Q: Which surface of the target, a DUF5666 domain-containing protein from a Candidatus Brennerbacteria bacterium, does this antibody Fv cover?

Target: MITSLITTASGEVTEISDRTLTLSKEGDTLTILIKEDTPIYQEIPSEEIEGVPTPVGKKEIEFGEIKIGDKVNISCQLKVDGSLEGVDVMVLP

Starting binder: VH: DVQLQESGPSLVKPSQTLSLTCSVTGDSITSNSWSWIRKFPGNRLEYMGFVGKKGKTYYNPSLKSRISITRDTSKNQYYLDLNSVTTEDTATYYCANFNLVYWGQGTLVTVSA VL: DIVLTQSPATLSVTPGNSVSLSCRASQSILQYLHWYQQKSHESPRLLIKYIVTPVSGIPSRFSGSGSGTDFTLSINSVETEDFGMYFCQQNDKFPLTFGGGTKLEIK

Modelled complex:
Amino acid sequence: MITSLITTASGEVTEISDRTLTLSKEGDTLTILIKEDTPIYQEIPSEEIEGVPTPVGKKEIEFGEIKIGDKVNISCQLKVDGSLEGVDVMVLP
Amino acid sequence: DVQLQESGPSLVKPSQTLSLTCSVTGDSITSNSWSWIRKFPGNRLEYMGFVGKKGKTYYNPSLKSRISITRDTSKNQYYLDLNSVTTEDTATYYCANFNLVYWGQGTLVTVSA
Amino acid sequence: DIVLTQSPATLSVTPGNSVSLSCRASQSILQYLHWYQQKSHESPRLLIKYIVTPVSGIPSRFSGSGSGTDFTLSINSVETEDFGMYFCQQNDKFPLTFGGGTKLEIK
């Protein structure tokens, strides 16, 4: 059984193309596929959200809400073919 | 610029209430949320609770109804009251902002007969 | 509560060598894992936020990695000022919880 490799990629979004994000950090770039079922969160700088209090507020957003220039962290699975696929996305404040 | 400073007694007897003050400078107490954290002997850290920007309080269930966090906006201070203490409450107590970036220097409180 | 398990409890190292400190969460905490340093008689100091993002002013020898439940703090070429306690902390779910710490000490 092939063990999945999962790591966190961090950078600024420089390209968005058909559910693919390109991140840039310090001259390096990575391109990551974000499938339809990959959750995407945006941090809300509020400790008070609907119902139960939480020290970090977050909301789930759609892929189309991600913008060029957004700073993101993406948990990535490295696929056998060498491509990167997002497991979850967080848009940083 | 934001600075926090704990103050209060260093010795409390079992069954009494442990009361601490955190003085905040460089920010208004109503502009942020503020936390209490403690560090036990042996280096275990426990998040005790916080008071939000609008004054609502949130407490670690491990402290049940023993804990109360309050604030005084006119003095720019917030407070910890921990009731019915035992020797197991001996710890260094820290105040900190909500996201735990700014911490006070800590104050050791010993609970002993 | 989300339990964070740090290993090893104590790590002895000669200055100049590199080390890795482990933190494992009892369930996924997404990106909400942060690292703190605490030296003797000092308050905790935030080093790395959101798994990988160093706080301004933190030496570049500190870096974070991992995701979900398995996280690592790496210190490349340890310096004498680096000795002390290191804690991971999660804020995905209330209450906030800390790992048990790793003591980094001189060999």

A: The light chain covers a face of strands bearing the target's Thr8, Glu43, Lys58, Asn73, Asp88 and Met90. The heavy chain meets the target's Glu47 and the loop that follows. Numbering is sequential along each chain. All structures and outcomes here are computed predictions, not experimental measurements. Each candidate is compared with the parent sequence, the best design so far.

Q: True or false: light-chain Y50G/L96I would cost the binder some binding.

A: True, binding is predicted to drop. Light-chain Tyr50 hydrogen-bonds to the target's Glu43 and lies against Met90 and Leu92, while light-chain Leu96 touches Pro55. No reliable complex emerges. Losing the ring is a plausible cause, but the changes are not separated.

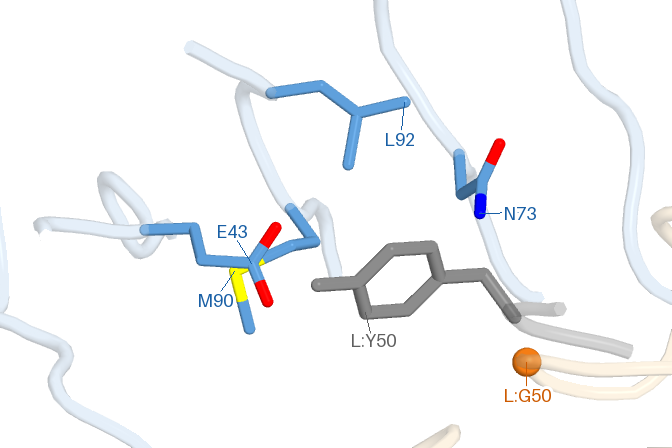
Light-chain Y50G near the target's Glu43, Asn73, Met90 and Leu92, with the old side chain gray, the new orange and target residues blue. The close-ups each come from a single predicted structure, whose polar contacts are dashed; only those that persist from model to model count as bonds in the text.

Q: Is heavy-chain F98Y with light-chain Q31E/F94L expected to keep, gain or lose binding?

A: It is expected to lose a great deal. Both phenylalanines rest on the target's Pro55, and light-chain Gln31 hydrogen-bonds to its Ser75 and Asp88. Glutamate might repel Asp88, though the pose is too uncertain to tell.

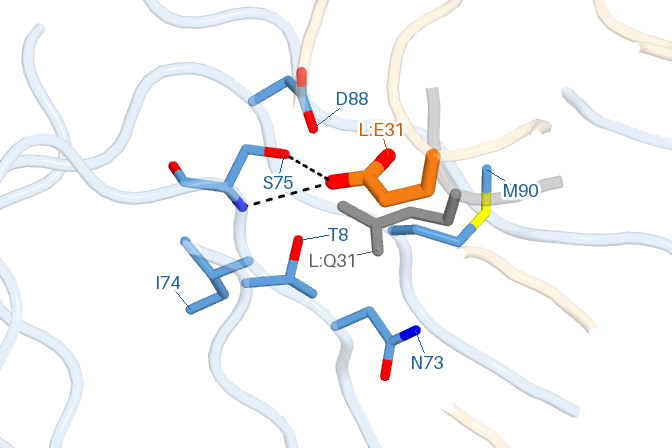
Light-chain Q31E near the target's Asn73, Ser75, Asp88 and Met90.

Q: Rate light-chain Y32P/D92T: helps, hurts or neutral?

A: It hurts badly in the prediction. Light-chain Tyr32 contacts the target's Val56, Lys58 and Met90, and light-chain Asp92 forms a salt bridge with Lys58. Removing both ring and charge probably leaves that lysine poorly partnered, and no dependable pose remains.

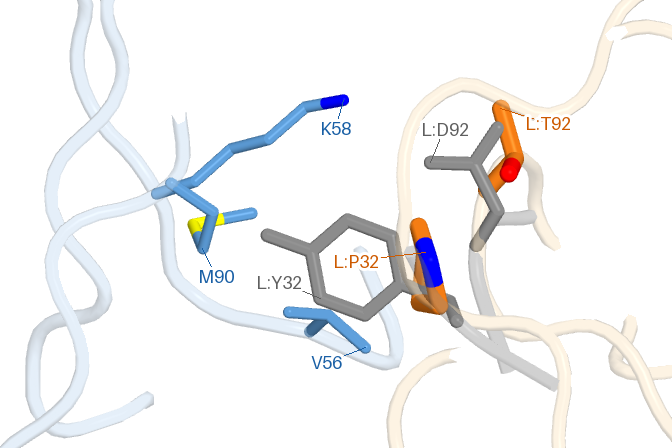
Light-chain Y32P/D92T near the target's Val56, Lys58 and Met90.

Q: Tag light-chain Q31R/Y32N/V52I as better, worse or a tie.

A: Far worse, as modelled. Light-chain Val52 touches the target's Thr8, while the other changes replace Gln31's hydrogen-bonding amide and Tyr32's ring. With no trustworthy pose, blame cannot be divided.

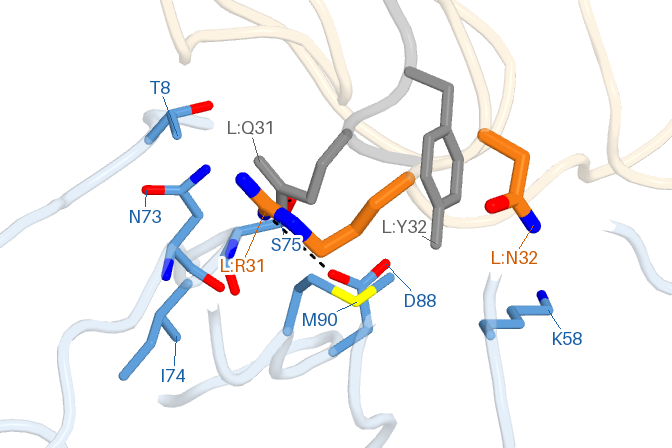
Light-chain Q31R/Y32N near the target's Lys58, Asn73, Ser75, Asp88 and Met90.

Q: Should heavy-chain S33A/K53R bind worse than the parent sequence?

A: No, it is predicted to bind better and becomes the parent sequence. Heavy-chain Ala33 trades serine's hydrogen bond to the target's Glu47 for nonpolar contact with Ile49. Heavy-chain Arg53 lies along Glu47 and bonds to the backbone there and at Ile49, where lysine bonded only to Glu47. The pose shifts, bringing CDR-H2 against the target's Glu50, Gly51 and Val52, which may explain the gain.

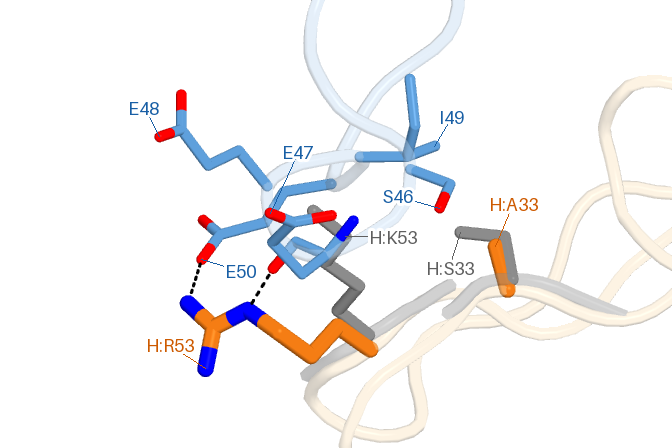
Heavy-chain S33A/K53R near the target's Glu47, Ile49 and Glu50, with the old binder laid onto the new pose.

Q: Would light-chain Y50T make the binder better?

A: Probably not; it looks worse. Threonine only grazes the target's Asn73, giving up tyrosine's hydrogen bond to Glu43 and contacts with Lys58, Met90 and Leu92, and the pose shifts. This lone change suggests the site needs the ring's reach.

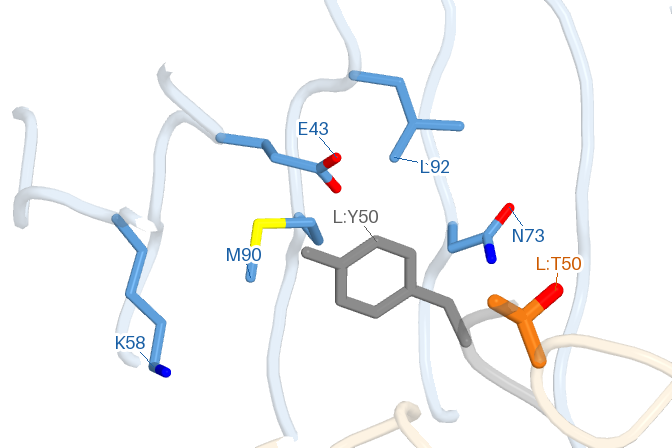
Light-chain Y50T near the target's Glu43, Lys58, Asn73, Met90 and Leu92.

Q: True or false: heavy-chain Y58F with light-chain Q31W would weaken binding.

A: True, and the predicted loss is large. Heavy-chain Tyr58 lies against the target's Gly51 and Val52, and light-chain Gln31 bonds to Asn73 and Asp88. Tryptophan may be too bulky, or the tyrosine hydroxyl may matter; no credible pose settles it.

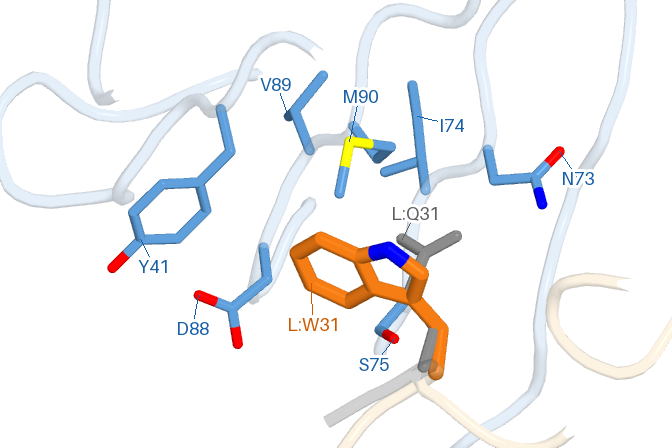
Light-chain Q31W near the target's Asn73, Ser75, Asp88 and Met90.

Q: Is heavy-chain K54N with light-chain Y50S likely to keep, gain or lose binding?

A: Likely to lose much of it. Heavy-chain Lys54's salt bridge with the target's Glu50 disappears, and asparagine finds no lasting partner. Light-chain Ser50, like threonine, merely brushes Asn73. The pose shifts, plausibly because both chains lose a hold.

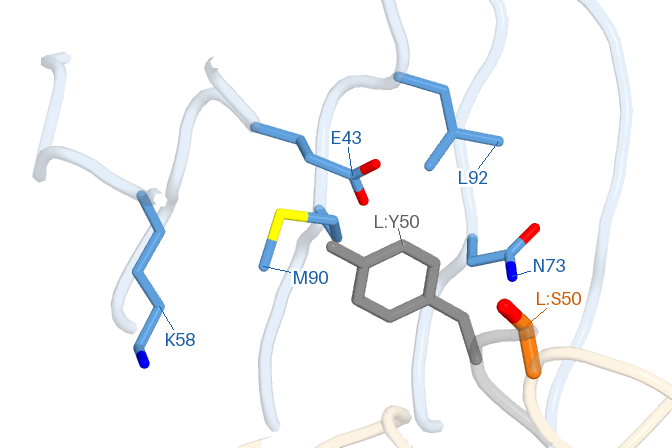
Light-chain Y50S near the target's Glu43, Lys58, Asn73, Met90 and Leu92.

Q: Does light-chain I51F/F94I help, hurt or make no difference?

A: It is predicted to hurt. Light-chain Phe51 meets the target's Thr8 more fully than isoleucine does, but light-chain residue 94 moves from Val52 to Pro55. Heavy-chain Phe50 also loses Val52, so a looser grip on that target loop may outweigh the new contacts.

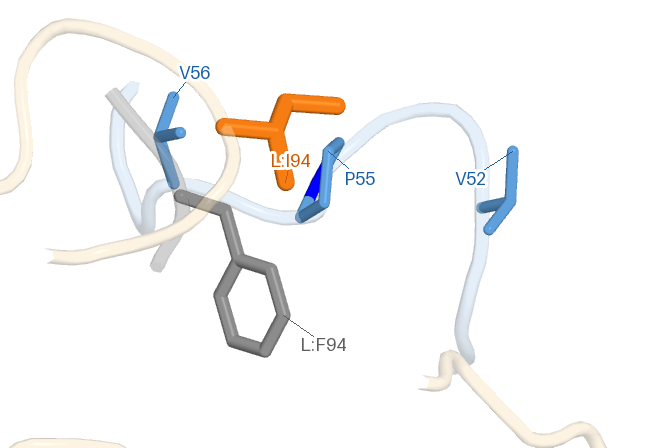
Light-chain F94I near the target's Val52, Pro55 and Val56.

Q: Better, worse or a tie for heavy-chain K56W?

A: Worse, by the prediction. Lysine skims the target's Glu50 and tryptophan only skims Gly51, while contacts elsewhere fade, including heavy-chain Tyr58's with Gly51. The extra bulk apparently finds no pocket.

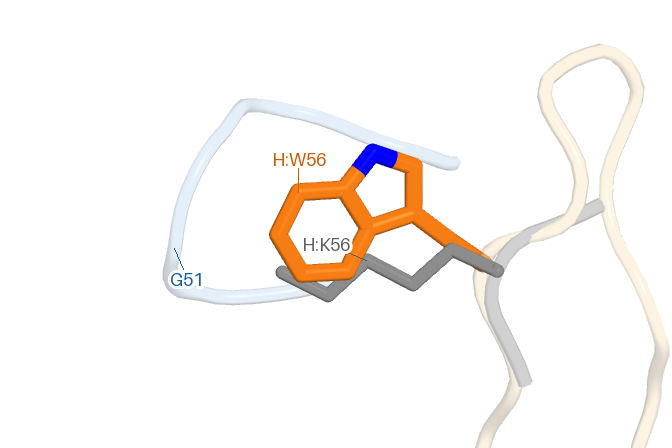
Heavy-chain K56W near the target's Gly51, with the old binder laid onto the new pose.

Q: Should heavy-chain K54N with light-chain I51Y/N91Y bind worse than the parent sequence?

A: Yes, much worse, as computed. The salt bridge to the target's Glu50 is again removed. Light-chain Ile51 hardly reaches Thr8, but light-chain Asn91 bonds to Val56's backbone and to Lys58, where tyrosine may not fit. The pose is unreliable, so the cause stays open.

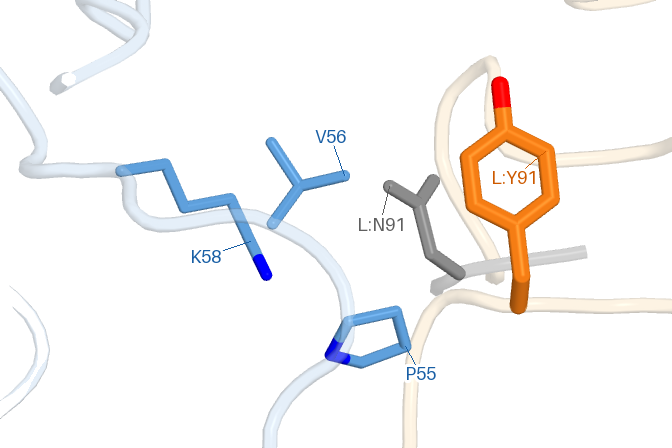
Light-chain N91Y near the target's Pro55, Val56 and Lys58.

Q: Would light-chain K93T/F94M improve the binder?

A: Probably not; it is predicted to be worse. Light-chain residue 93 leaves the target's Thr54 and scarcely reaches Val56, while residue 94 exchanges Val52 for Val56. Phenylalanine may be better shaped to reach Val52, though no candidate changes it alone.

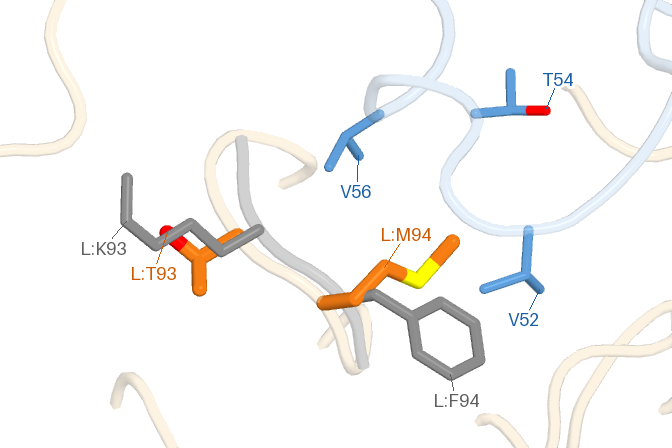
Light-chain K93T/F94M near the target's Val52, Thr54 and Val56.

Q: True or false: light-chain L30R/I51V would cost some binding.

A: False; it gains predicted binding and becomes the parent sequence. Light-chain Arg30 keeps leucine's contact with the target's Asp88 and adds a salt bridge, while the smaller Val51 settles against Thr8. Charge pairing and closer fit could both contribute.

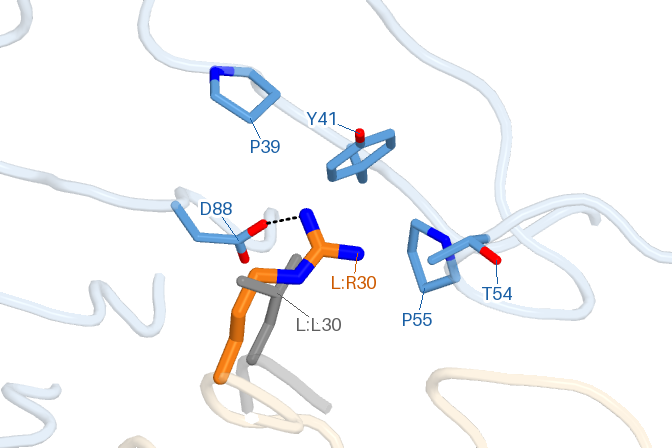
Light-chain L30R near the target's Tyr41, Pro55 and Asp88.

Q: Should heavy-chain A33L with light-chain V52I keep, gain or lose binding?

A: It should lose heavily, by the prediction. Heavy-chain residue 33 exchanges a faint contact with the target's Ile49 for one with Ser46. Light-chain Ile52 extends beyond Thr8 to Ala9 and Ser10, but light-chain Val51 loses Thr8 and heavy-chain Tyr58 loses the target's Val52. Crowding is possible, though the contacts hardly explain so large a drop.

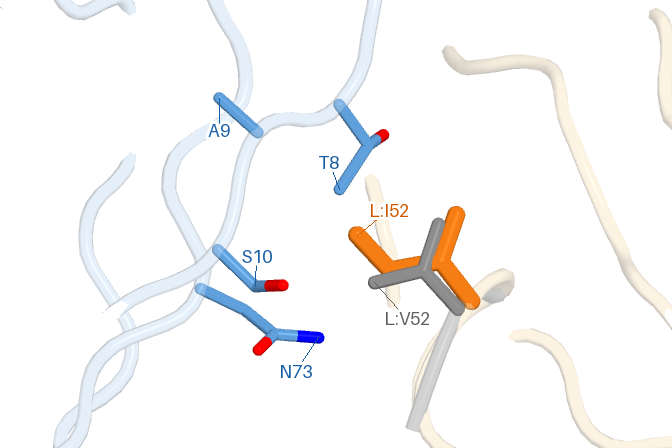
Light-chain V52I near the target's Thr8, Ala9 and Ser10.

Q: How does heavy-chain Y58K rate?

A: It hurts predicted binding. Lysine still touches the target's Val52 but loses tyrosine's contact with Gly51 and the hydrogen bond to its backbone. A flat ring probably suits the exposed backbone at glycine better.

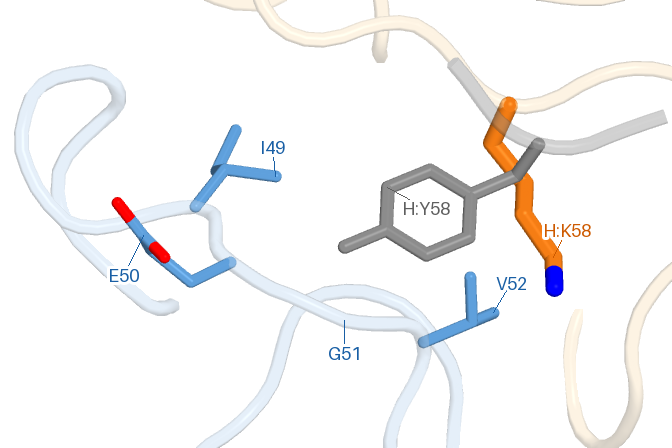
Heavy-chain Y58K near the target's Glu50, Gly51 and Val52.

Q: Is light-chain Y32F better, worse or a tie?

A: Better in the model, so it becomes the parent sequence. The ring keeps the target's Pro55 and Lys58 and gains Tyr41, as does light-chain Arg30. Tyrosine's hydrogen bond to Asp88 goes, along with Arg30's salt bridge. Nonpolar fit seems to matter more here than the hydroxyl.

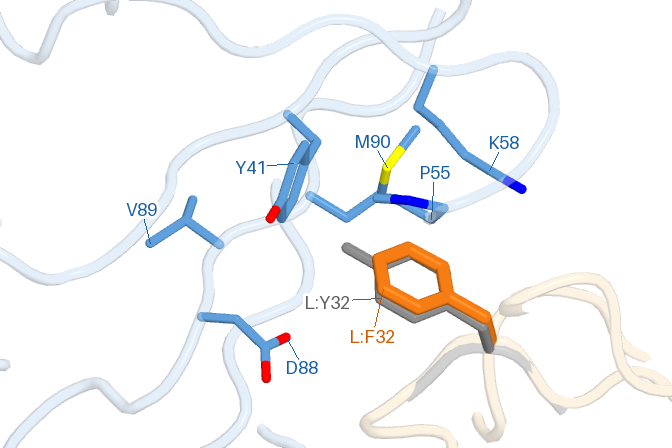
Light-chain Y32F near the target's Tyr41, Pro55, Lys58 and Asp88.

Q: Should heavy-chain G52S/K56N with light-chain Q31L bind worse than the parent sequence?

A: No, it is predicted to bind better and is kept. Heavy-chain Ser52 and Asn56 hydrogen-bond to the target's Glu50, from positions that had no stable contact, and heavy-chain Tyr58 joins them. Light-chain Leu31 trades glutamine's hydrogen bonds to Asn73 and Asp88 for a seat among Thr8, Asn73, Ile74, Ser75 and Met90. Light-chain Arg30 regains its salt bridge. No single change can claim the credit.

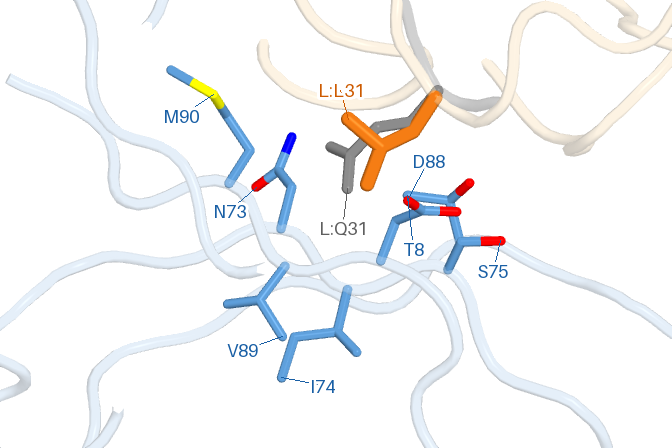
Light-chain Q31L near the target's Thr8, Asn73, Ile74, Ser75 and Met90.

Q: Which design is best overall?

A: That last candidate, carrying heavy-chain S33A/G52S/K53R/K56N and light-chain L30R/Q31L/Y32F/I51V. It is predicted to bind far better than the start, with a confidently modelled interface.

Final binder: VH: DVQLQESGPSLVKPSQTLSLTCSVTGDSITSNAWSWIRKFPGNRLEYMGFVSRKGNTYYNPSLKSRISITRDTSKNQYYLDLNSVTTEDTATYYCANFNLVYWGQGTLVTVSA VL: DIVLTQSPATLSVTPGNSVSLSCRASQSIRLFLHWYQQKSHESPRLLIKYVVTPVSGIPSRFSGSGSGTDFTLSINSVETEDFGMYFCQQNDKFPLTFGGGTKLEIK

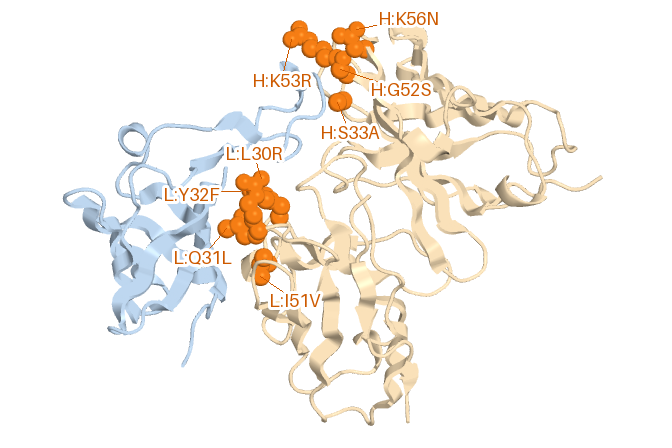
The whole final complex, with the target pale blue, the binder pale orange and side chains that differ from the start as orange spheres.

Q: What does this target want from a binder?

A: On the strands, the predictions favor light-chain Tyr50 spanning the target's Glu43, Met90 and Leu92, and light-chain Phe32 against Tyr41, Pro55 and Lys58. Less certainly, since they come from combined changes, they favor light-chain Arg30 opposite Asp88, a medium nonpolar side chain at 31, and valines at 51 and 52 against Thr8. Light-chain Asn91 and Phe94 hold the target's Lys58 and Val52.

On the heavy chain, they favor a small residue at 33 by the target's Ile49, Arg53 along Glu47, and Tyr58 over Gly51, with Ser52, Lys54 and Asn56 supplying hydrogen-bond donors and positive charge around Glu50.

They argue against replacing the ring at light-chain 50 or heavy-chain 58, and against tryptophan at heavy-chain 56. Charged or very bulky residues at light-chain 31, ringless ones at light-chain 32, and loss of heavy-chain Lys54 also look unfavorable, though each appears only alongside other changes.